Designing a minibinder for a Dojkabacteria tail protein

An aspartate sits beside an isoleucine on a strand of the target, a tail protein from a Candidatus Dojkabacteria bacterium, marking a site that mixes charged and nonpolar side chains. Every structure and binding outcome here comes from computation, not experiment.

The target sequence, possibly a single domain: MGRSNIHAELHQGQESLNDPGDAGTIIVDKDLQMCEMVSGESAETRTLKAPTRAGIRLALRLLTDGGGEIIVHAAEGFNRDEETDATFADAGDLLSLISVTTTTGYRWEVIDGNIGVTLA

The starting 65-residue binder: MSTTTTSRRAQIEAKFAAFQRWLEDEPSEFDGLSPEEKEQNKQLLDDANADNFRRLLAEVEADDQ

A model of the two together, with the target as the first chain:
């Protein structure tokens, strides 16, 4: 079987999360989830809630670009530079994450190989 | 020698090496964790990043066809 439809294969091995929409909260409590977001014409936000344990793999993807950007905010930060905002501007932008342990709980850590996403 | 001729493969390999070095230098964001917790985080990150590295290299090889 070919891998010409990577999106479909990942969806079968990953459970889909509903995009909560502008100002919505993304809650992840299972491993191997994908949240495919759809932007409108205006700037939007999402909040990514802290993970509940280490070892949860998550992908965030901009599926359809309506013209506006989506900023995903994680209060605990995404990486060692404590960047809290991930900006998705173009369809196909992908941020791959895994949860890790911290002294205060858990947080998302960016896995190398993101596509097009700006962290700030 | 020209830095403008860096291949996509070399760029991906450099990013992977930088990520591995970051993990080997014991990221300061994990200060205060037990040795077991640090090792768990390191293994989770290393495994996940290795999978991404393989995916990216496969994409480069497919594009070179």
């Amino acid at each position: 079987m070919g891998r010409s439809n990577i999106h479909a294969e990942l969806h079968q091995g990953q459970e889909s999360l509903n995009d909560p929409g502008d100002a919505g909260t993304i809650i992840v409590d299972k491993d191997l989830q994908m949240c495919e977001m759809v932007s409108g014409e205006s700037a939007e936000t999402r909040t990514l809630k802290a993970p509940t344990r280490a070892g949860i793999r998550l992908a965030l993807r901009l599926l359809t670009d309506g013209g506006g950007e989506i900023i995903v905010h994680a209060a605990e930060g995404f990486n060692r530079d404590e960047e809290t905002d991930a900006t998705f501007a173009d369809a196909g932008d992908l941020l791959s994450l895994i949860s890790v342990t911290t002294t205060t709980g858990y947080r998302w850590e960016v896995i190398d190989g993101n596509i097009g996403v700006t962290l700030a | 020698m020209s830095t403008t001729t860096t291949s996509r493969r070399a760029q991906i390999e450099a990013k992977f090496a930088a990520f591995q070095r970051w993990l080997e230098d014991e990221p300061s964001e994990f200060d205060g964790l037990s040795p077991e917790e640090k090792e768990q985080n390191k293994q989770l990150l290393d495994d996940a990043n290795a999978d991404n590295f393989r995916r990216l290299l496969a994409e480069v090889e497919a594009d070179d066809q």

The binder has two helices joined by a loop. Its loop meets the target's Arg80, Arg107 and Val100 to Thr103, while helix 2 crosses Ala54, Gly55, Ile98, Ile111 and Asp112. Each step makes substitutions in the incumbent, the best binder so far, and is compared with it.

1. What follows from Lys15→Leu in helix 1, Phe30→Met and Gly32→Pro in the loop, and Asn41→Val in helix 2? Predicted binding is much weaker, with no reliable placement. Phe30 and Asn41 both rested on the target's Val100, and Asn41 hydrogen-bonded to its Thr101 backbone, which valine's side chain cannot do. Lys15 and Gly32 made only glancing contact. No single substitution can be blamed.

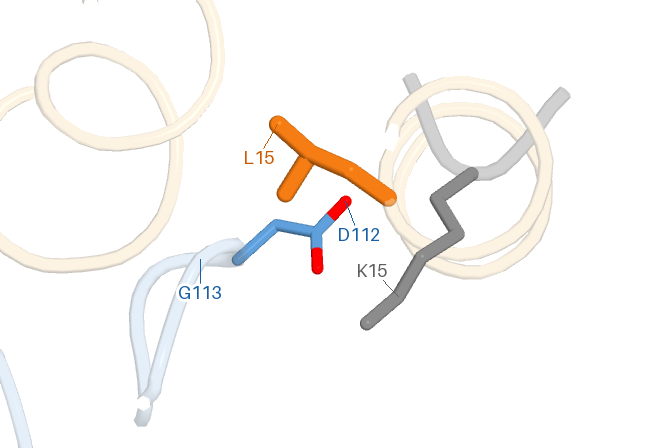
Lys15→Leu near target Asp112 and Gly113, overlaid on the earlier pose, with the old side chain gray, the new one orange and target residues blue. Each close-up shows one of several predicted models, with close polar atoms joined by dashes; the text follows the consensus of the predictions, so the two can differ.

2. How do Ala10→Asp in helix 1 and Glu39→Ala, Asn49→His and Asn52→Ser in helix 2 fare? Predicted binding is essentially unchanged. Both asparagines give up hydrogen bonds to the target's Asp112 backbone. His49 instead lies against Ile111 and Asp112, perhaps compensating, while Ser52 only grazes them. Positions 10 and 39 make no lasting contact. The starting design stays.

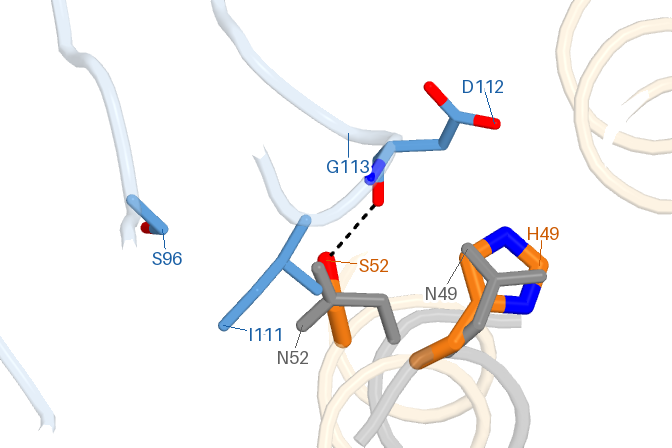
Asn49→His and Asn52→Ser with target Ser96, Ile111 and Asp112.

3. What does Leu56→Gln in helix 2 do alone? It makes predicted binding stronger and gives a new incumbent. Leucine brushed the target's Gly113, whereas glutamine settles against it. The binder's Phe19 also gains contact with Ile111 and its Asn52 hydrogen-bonds to Ser96, though Trp22 leaves Glu109. A polar amide may suit this edge better than a hydrocarbon.

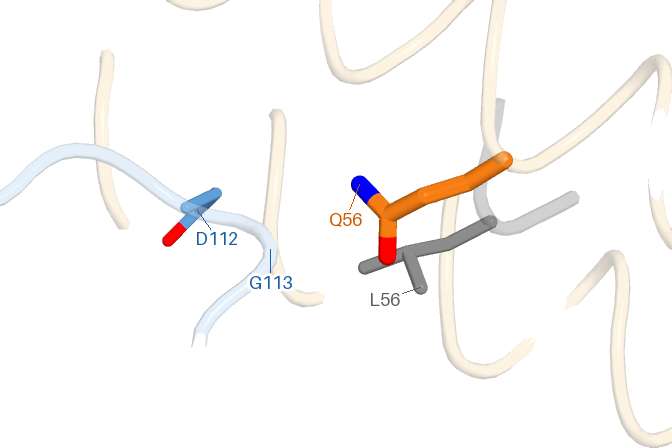
Leu56→Gln beside target Asp112 and Gly113.

4. What about Phe19→Leu in helix 1, with Glu37→Arg, Asn41→His and Asp51→His in helix 2? Predicted binding is far weaker, and the pose is uncertain. Phe19 covered the target's Ile111 and Asp112, Glu37 and Asn41 met Thr101, and Asp51 formed a salt bridge with Arg57. Histidine lacks the negative charge for that bridge, one of several possible causes.

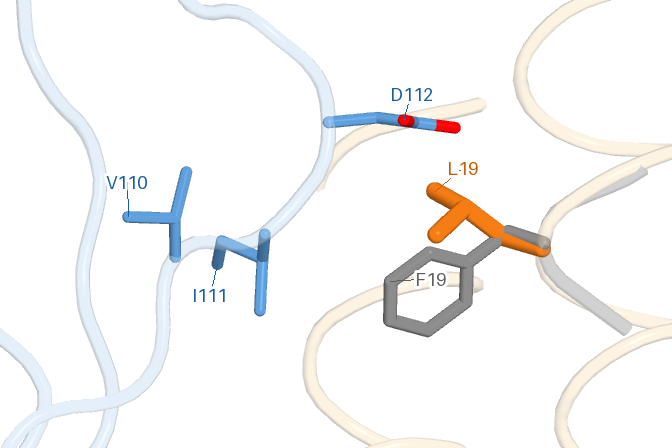
Phe19→Leu near target Val110, Ile111 and Asp112, overlaid on the earlier pose.

5. Where do Gly32→Pro in the loop and Asn41→Met, Ala48→Val and Gln56→Ile in helix 2 lead? To much weaker predicted binding, without a dependable complex. Methionine cannot reproduce Asn41's amide hydrogen bond, and isoleucine removes the polar group by the target's Gly113. Ala48 sat against the target's Ile98 and Ile111, where branched valine might be crowded.

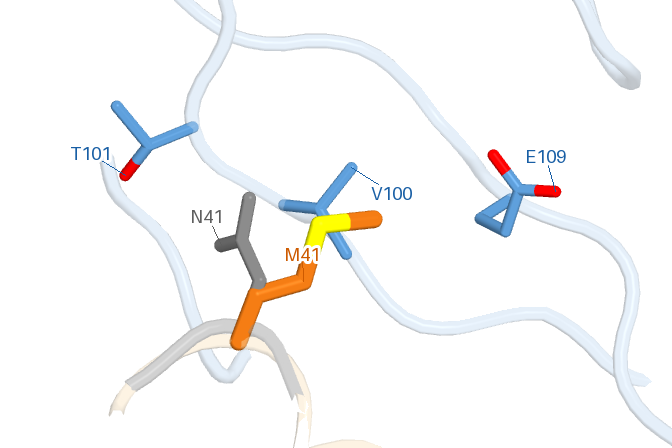
Asn41→Met near target Val100, Thr101 and Glu109, overlaid on the earlier pose.

6. What is the effect of Leu33→Phe in the loop? Predicted binding becomes much weaker, and no convincing pose remains. Leu33 nestled against the target's Thr101, Thr102 and Thr103. Since both side chains are hydrophobic, this lone substitution suggests that the threonines need leucine's particular size and shape.

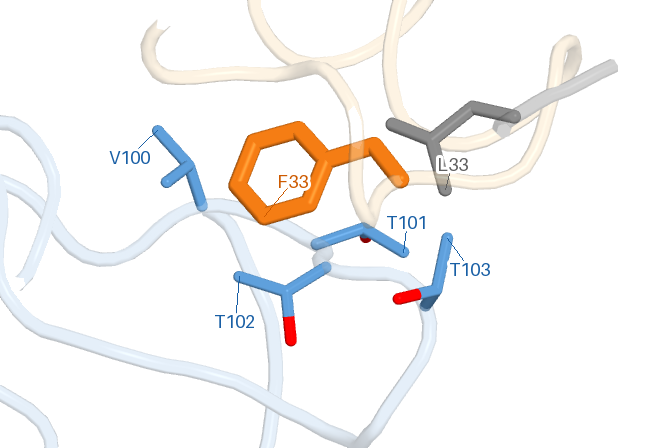
Leu33→Phe near target Thr101, Thr102 and Thr103, overlaid on the earlier pose.

7. How does the binder take Phe19→Trp in helix 1 with Asn49→Tyr and Asn52→Gly in helix 2? Predicted binding is weaker. Trp19 leaves the target's Ile111 and Asp112 and merely skims Val110. Tyr49 reaches Ile111, but the asparagines' hydrogen bonds to Asp112 and Ser96 vanish, and the binder's Leu45 and Ala48 lose Ile98. The added rings apparently fail to offset these losses.

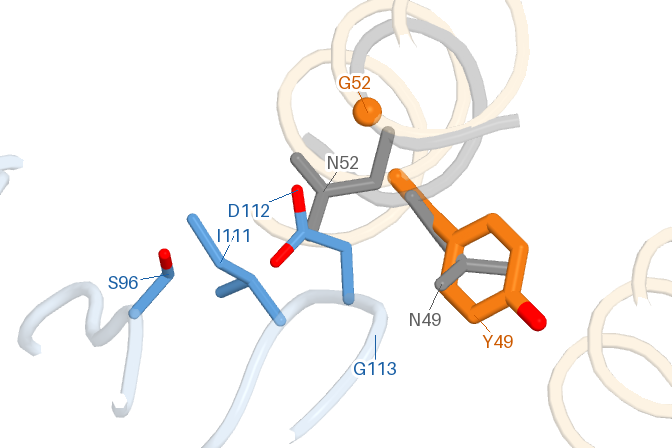
Asn49→Tyr and Asn52→Gly with target Ser96, Ile111 and Asp112.

8. What comes of Glu29→Gln in the loop plus Glu37→Arg, Ala48→Ser and Arg55→His in helix 2? The variant has far weaker predicted binding and cannot be placed with confidence. Glu29 formed a salt bridge with the target's Arg107, which neutral glutamine cannot keep. Serine also brings a hydroxyl to where Ala48 met the target's isoleucines. Either could contribute, as could the other substitutions.

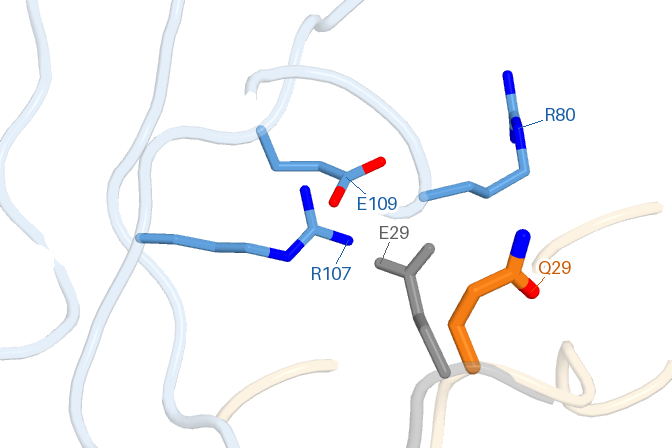
Glu29→Gln near target Arg80, Arg107 and Glu109, overlaid on the earlier pose.

9. And Phe16→Leu and Phe19→Asn in helix 1, with Leu44→Ala and Asn49→Asp in helix 2? Predicted binding is much weaker, with no trustworthy pose. The substitutions remove Phe19's ring from the target's Ile111 and shorten the side chain that covered Ala54 and Gly55. Asp49 also puts a negative charge where asparagine hydrogen-bonded to the target's Asp112, plausibly causing repulsion.

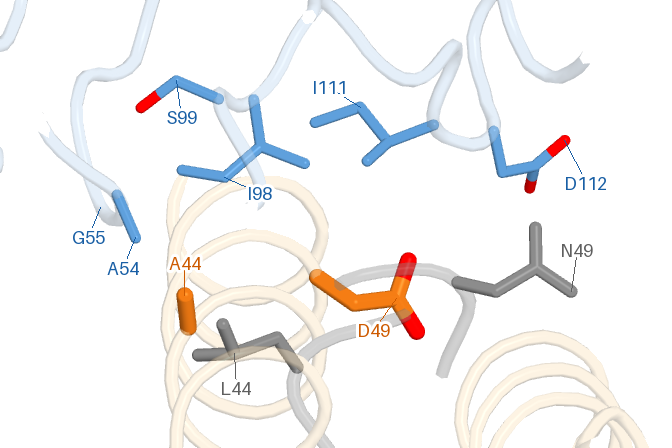
Leu44→Ala and Asn49→Asp with target Ala54, Gly55, Ile111 and Asp112.

10. What happens with Ser7→Glu and Phe19→Tyr in helix 1, Ser28→Asp in the loop and Leu45→Ala in helix 2? Predicted binding is stronger, and all four carry forward. Asp28 forms a salt bridge with the target's Arg80, where serine had no steady contact. Tyr19 keeps phenylalanine's contacts, Glu7 makes none, and Ala45 largely gives up leucine's hold on Ile98, Val100 and Glu109. The pose shifts, and the binder's Glu29 gains a backbone hydrogen bond to Arg107. The new charge pair is a plausible contributor, though it is not tested alone.

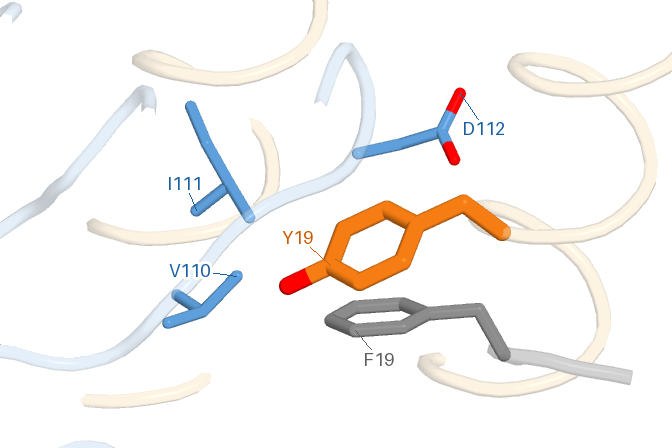
Phe19→Tyr beside target Val110, Ile111 and Asp112.

11. What does Glu59→Ala in helix 2 bring? Weaker predicted binding. Glutamate's salt bridge with the target's Arg61 disappears, and alanine makes no contact in its place. In the binder's loop, Glu29 takes over Arg80 from Asp28 but loses its backbone bond to Arg107. The distant bridge may help hold the whole binder in register.

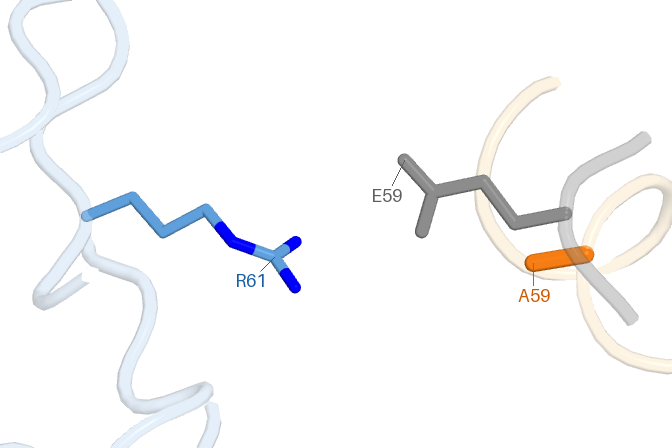
Glu59→Ala near target Arg61.

12. How do Gln40→Glu, Asn41→Asp, Asn49→Tyr and Glu59→Leu, all in helix 2, perform? Predicted binding is far weaker, and the placement is unreliable. Aspartate has Asn41's shape but cannot donate a side-chain hydrogen bond to the target's Thr101 backbone, and leucine forfeits the Arg61 bridge. Gln40 and Asn49 had only slight contacts to lose.

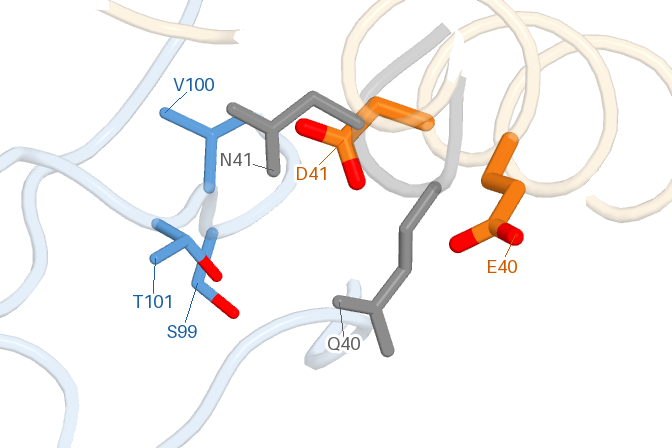
Gln40→Glu and Asn41→Asp with target Ser99, Val100 and Thr101.

13. What results from Asp28→Gly and Phe30→His in the loop, Leu44→Ile in helix 2 and Gln65→Arg at the end of the chain? Much weaker predicted binding. Gly28 loses the bridge to the target's Arg80, and His30 only brushes Val100 and Glu109, where phenylalanine lay snugly. The binder's Glu29 loses its hydrogen bonds to Arg80 and Arg107. Ile44 keeps Ala54 and Gly55 and adds Ile98, while Arg65 stays clear, so the loop is the likelier cause.

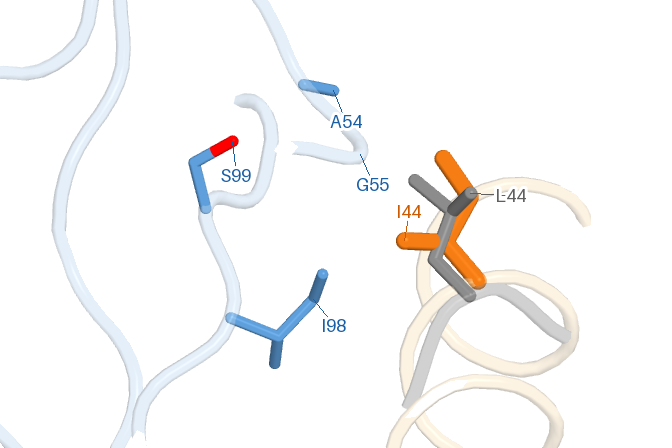
Leu44→Ile with target Ala54, Gly55 and Ile98.

14. What of Phe16→Met in helix 1, Asp28→Ala and Glu29→Ile in the loop, and Asn41→His in helix 2? No credible pose emerges, and predicted binding is much weaker. The acids that paired with the target's Arg80 and Arg107 both become nonpolar, probably leaving those charges unmatched. Asn41's bond to Thr101 is also at stake, whereas Phe16 only grazed Asp112.

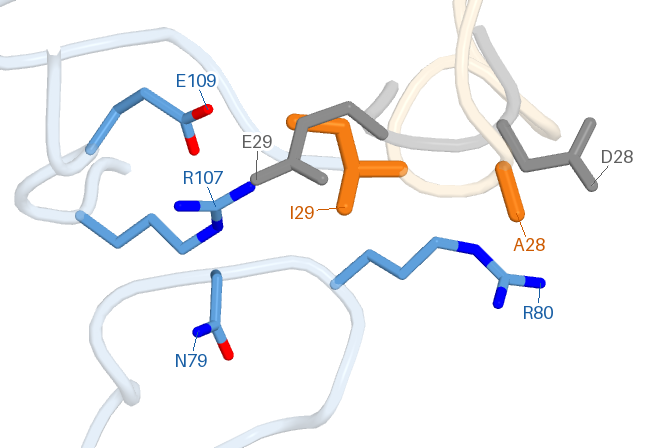
Asp28→Ala and Glu29→Ile near target Arg80 and Arg107, overlaid on the earlier pose.

15. How does Gly32→Leu in the loop turn out? Predicted binding is far weaker. Either residue only skims the target's Thr103, so direct contact does not explain it. The binder's Glu29, however, loses its hydrogen bonds to Arg80 and Arg107. Glycine may permit a loop shape that leucine, and the proline tried earlier, disfavor.

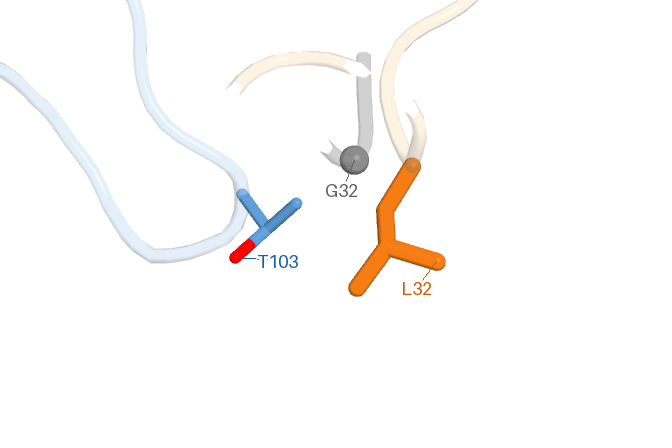
Gly32→Leu beside target Thr103.

16. What follows Tyr19→His in helix 1, Leu33→Arg in the loop, and Asp51→Tyr and Arg55→Gln in helix 2? Predicted binding is much weaker, leaving the pose in doubt. All four replaced residues touched the target: Tyr19 at Ile111 and Asp112, Leu33 at Thr102 and Thr103, Asp51 at Arg57, and Arg55 at Gln14 and Leu32. Long, charged arginine may fit the threonines poorly, and tyrosine cannot keep the Arg57 salt bridge.

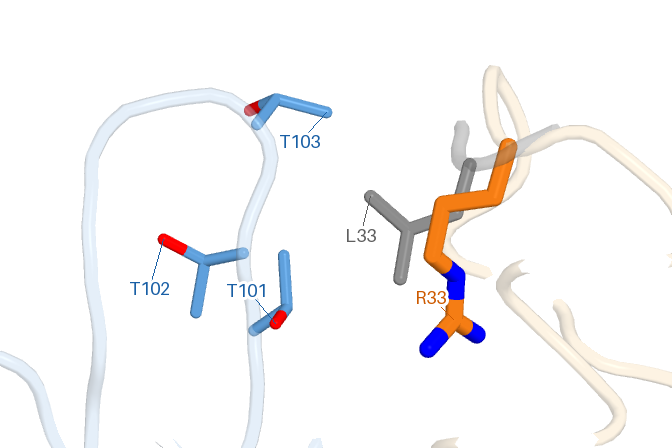
Leu33→Arg near target Thr101, Thr102 and Thr103, overlaid on the earlier pose.

17. What do Glu24→Ala in helix 1 and Gln40→Glu and Asp46→Ser in helix 2 produce? Stronger predicted binding and a new incumbent. None of the new residues steadily touches the target, so the cause is unclear. The binder's Leu33 regains Thr101, Ala48 meets Ile111, and Asn49 hydrogen-bonds to the Ile111 backbone, while some contacts with Asp112 fade. Gln40→Glu alone is thus unlikely to explain step 12.

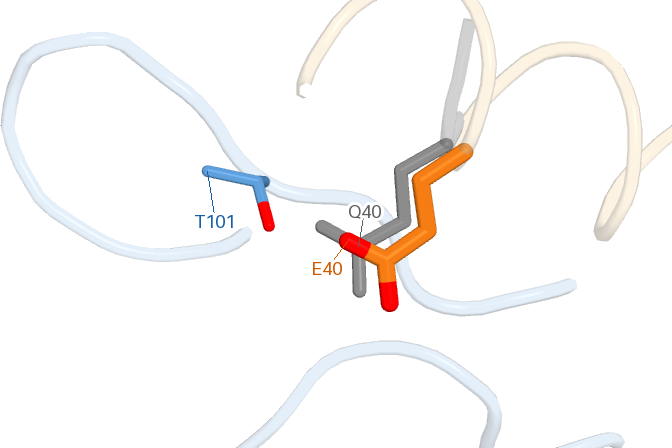
Gln40→Glu near target Thr101.

18. How do Asp28→Ser, Phe30→Met and Leu33→Asn in the loop combine with Leu44→Phe in helix 2? Predicted binding is far weaker, with no settled arrangement. The loop gives up its acid at the target's Arg80, its ring at Val100 and its leucine at the threonines. Phenylalanine may also be too bulky over Ala54 and Gly55.

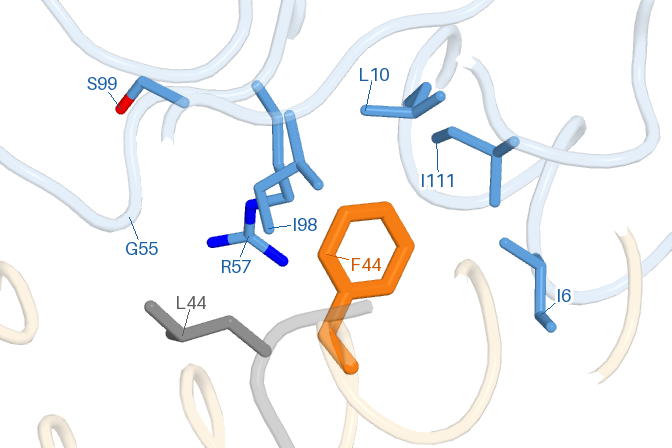
Leu44→Phe with target Gly55, Arg57 and Ile98.

19. What happens with Thr4→Ala in helix 1, Glu26→Asp in the loop, and Asn49→Arg and Asn52→Leu in helix 2? Predicted binding is stronger, and these substitutions are kept. Arg49 retains the hydrogen bond to the target's Ile111 backbone, lies along Ile111 and adds a salt bridge with Asp112. Leu52 trades hydrogen bonds to Ser96 and Asp112 for close contact with Ile111 and Asp112. Positions 4 and 26 stay off the interface, so this charged and nonpolar pair probably supplies the gain.

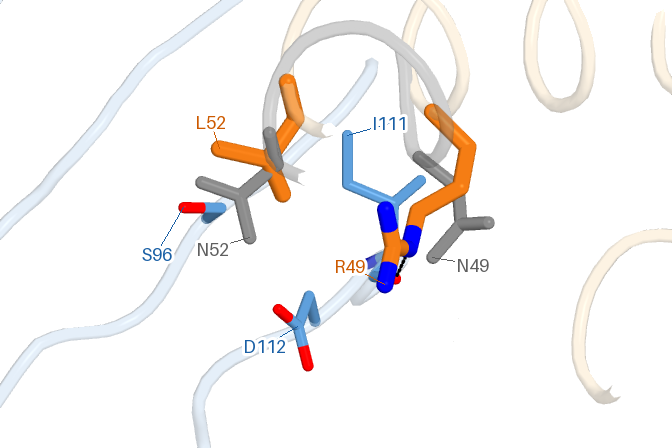
Asn49→Arg and Asn52→Leu with target Ser96, Ile111 and Asp112.

The best design accumulates steps 3, 10, 17 and 19. Its predicted binding is far stronger than the starting binder's, and its interface is confidently modelled.

Its sequence is: MSTATTERRAQIEAKFAAYQRWLADDPDEFDGLSPEEKEENKQLASDARADLFRRQLAEVEADDQ

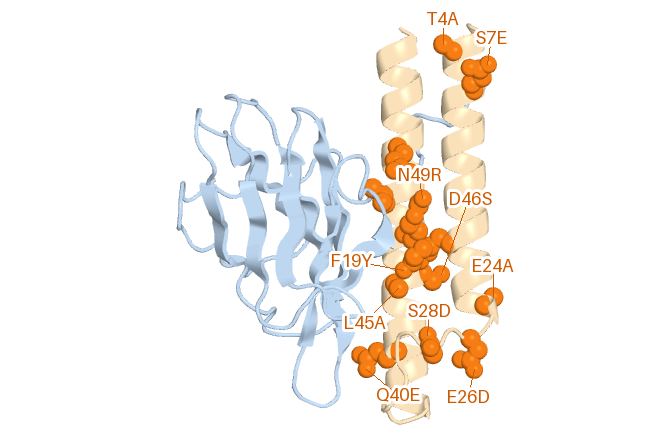
The final complex, with the target pale blue, the binder pale orange and side chains that differ from the start as orange spheres.

The predictions favor complementary charges across this target. Binder acids at 28 and 29 meet the target's Arg80 and Arg107, and Asp51 meets Arg57. Glu59 is worth keeping for Arg61, although that bridge is not evident in the final model. The target's Asp112 is best served by Lys15, Arg49 and the polar Gln56.

Between the charges, the predictions favor closely fitted nonpolar groups on the binder: phenylalanine or tyrosine at 19 and Leu52 against Ile111, Phe30 against Val100, Leu33 against the threonines, Leu44 over Ala54 and Gly55, and a small Ala48 by Ile98. Asn41 supplies a hydrogen bond to the Thr101 backbone, and every variant replacing it has much weaker predicted binding, though always alongside other substitutions.

The clearest things to avoid, each computed in isolation, are leucine in place of Gly32, phenylalanine in place of Leu33, and alanine in place of Glu59. Combined substitutions also argue against neutralizing the loop's acids at 28 and 29 or facing the target's Asp112 with another acid.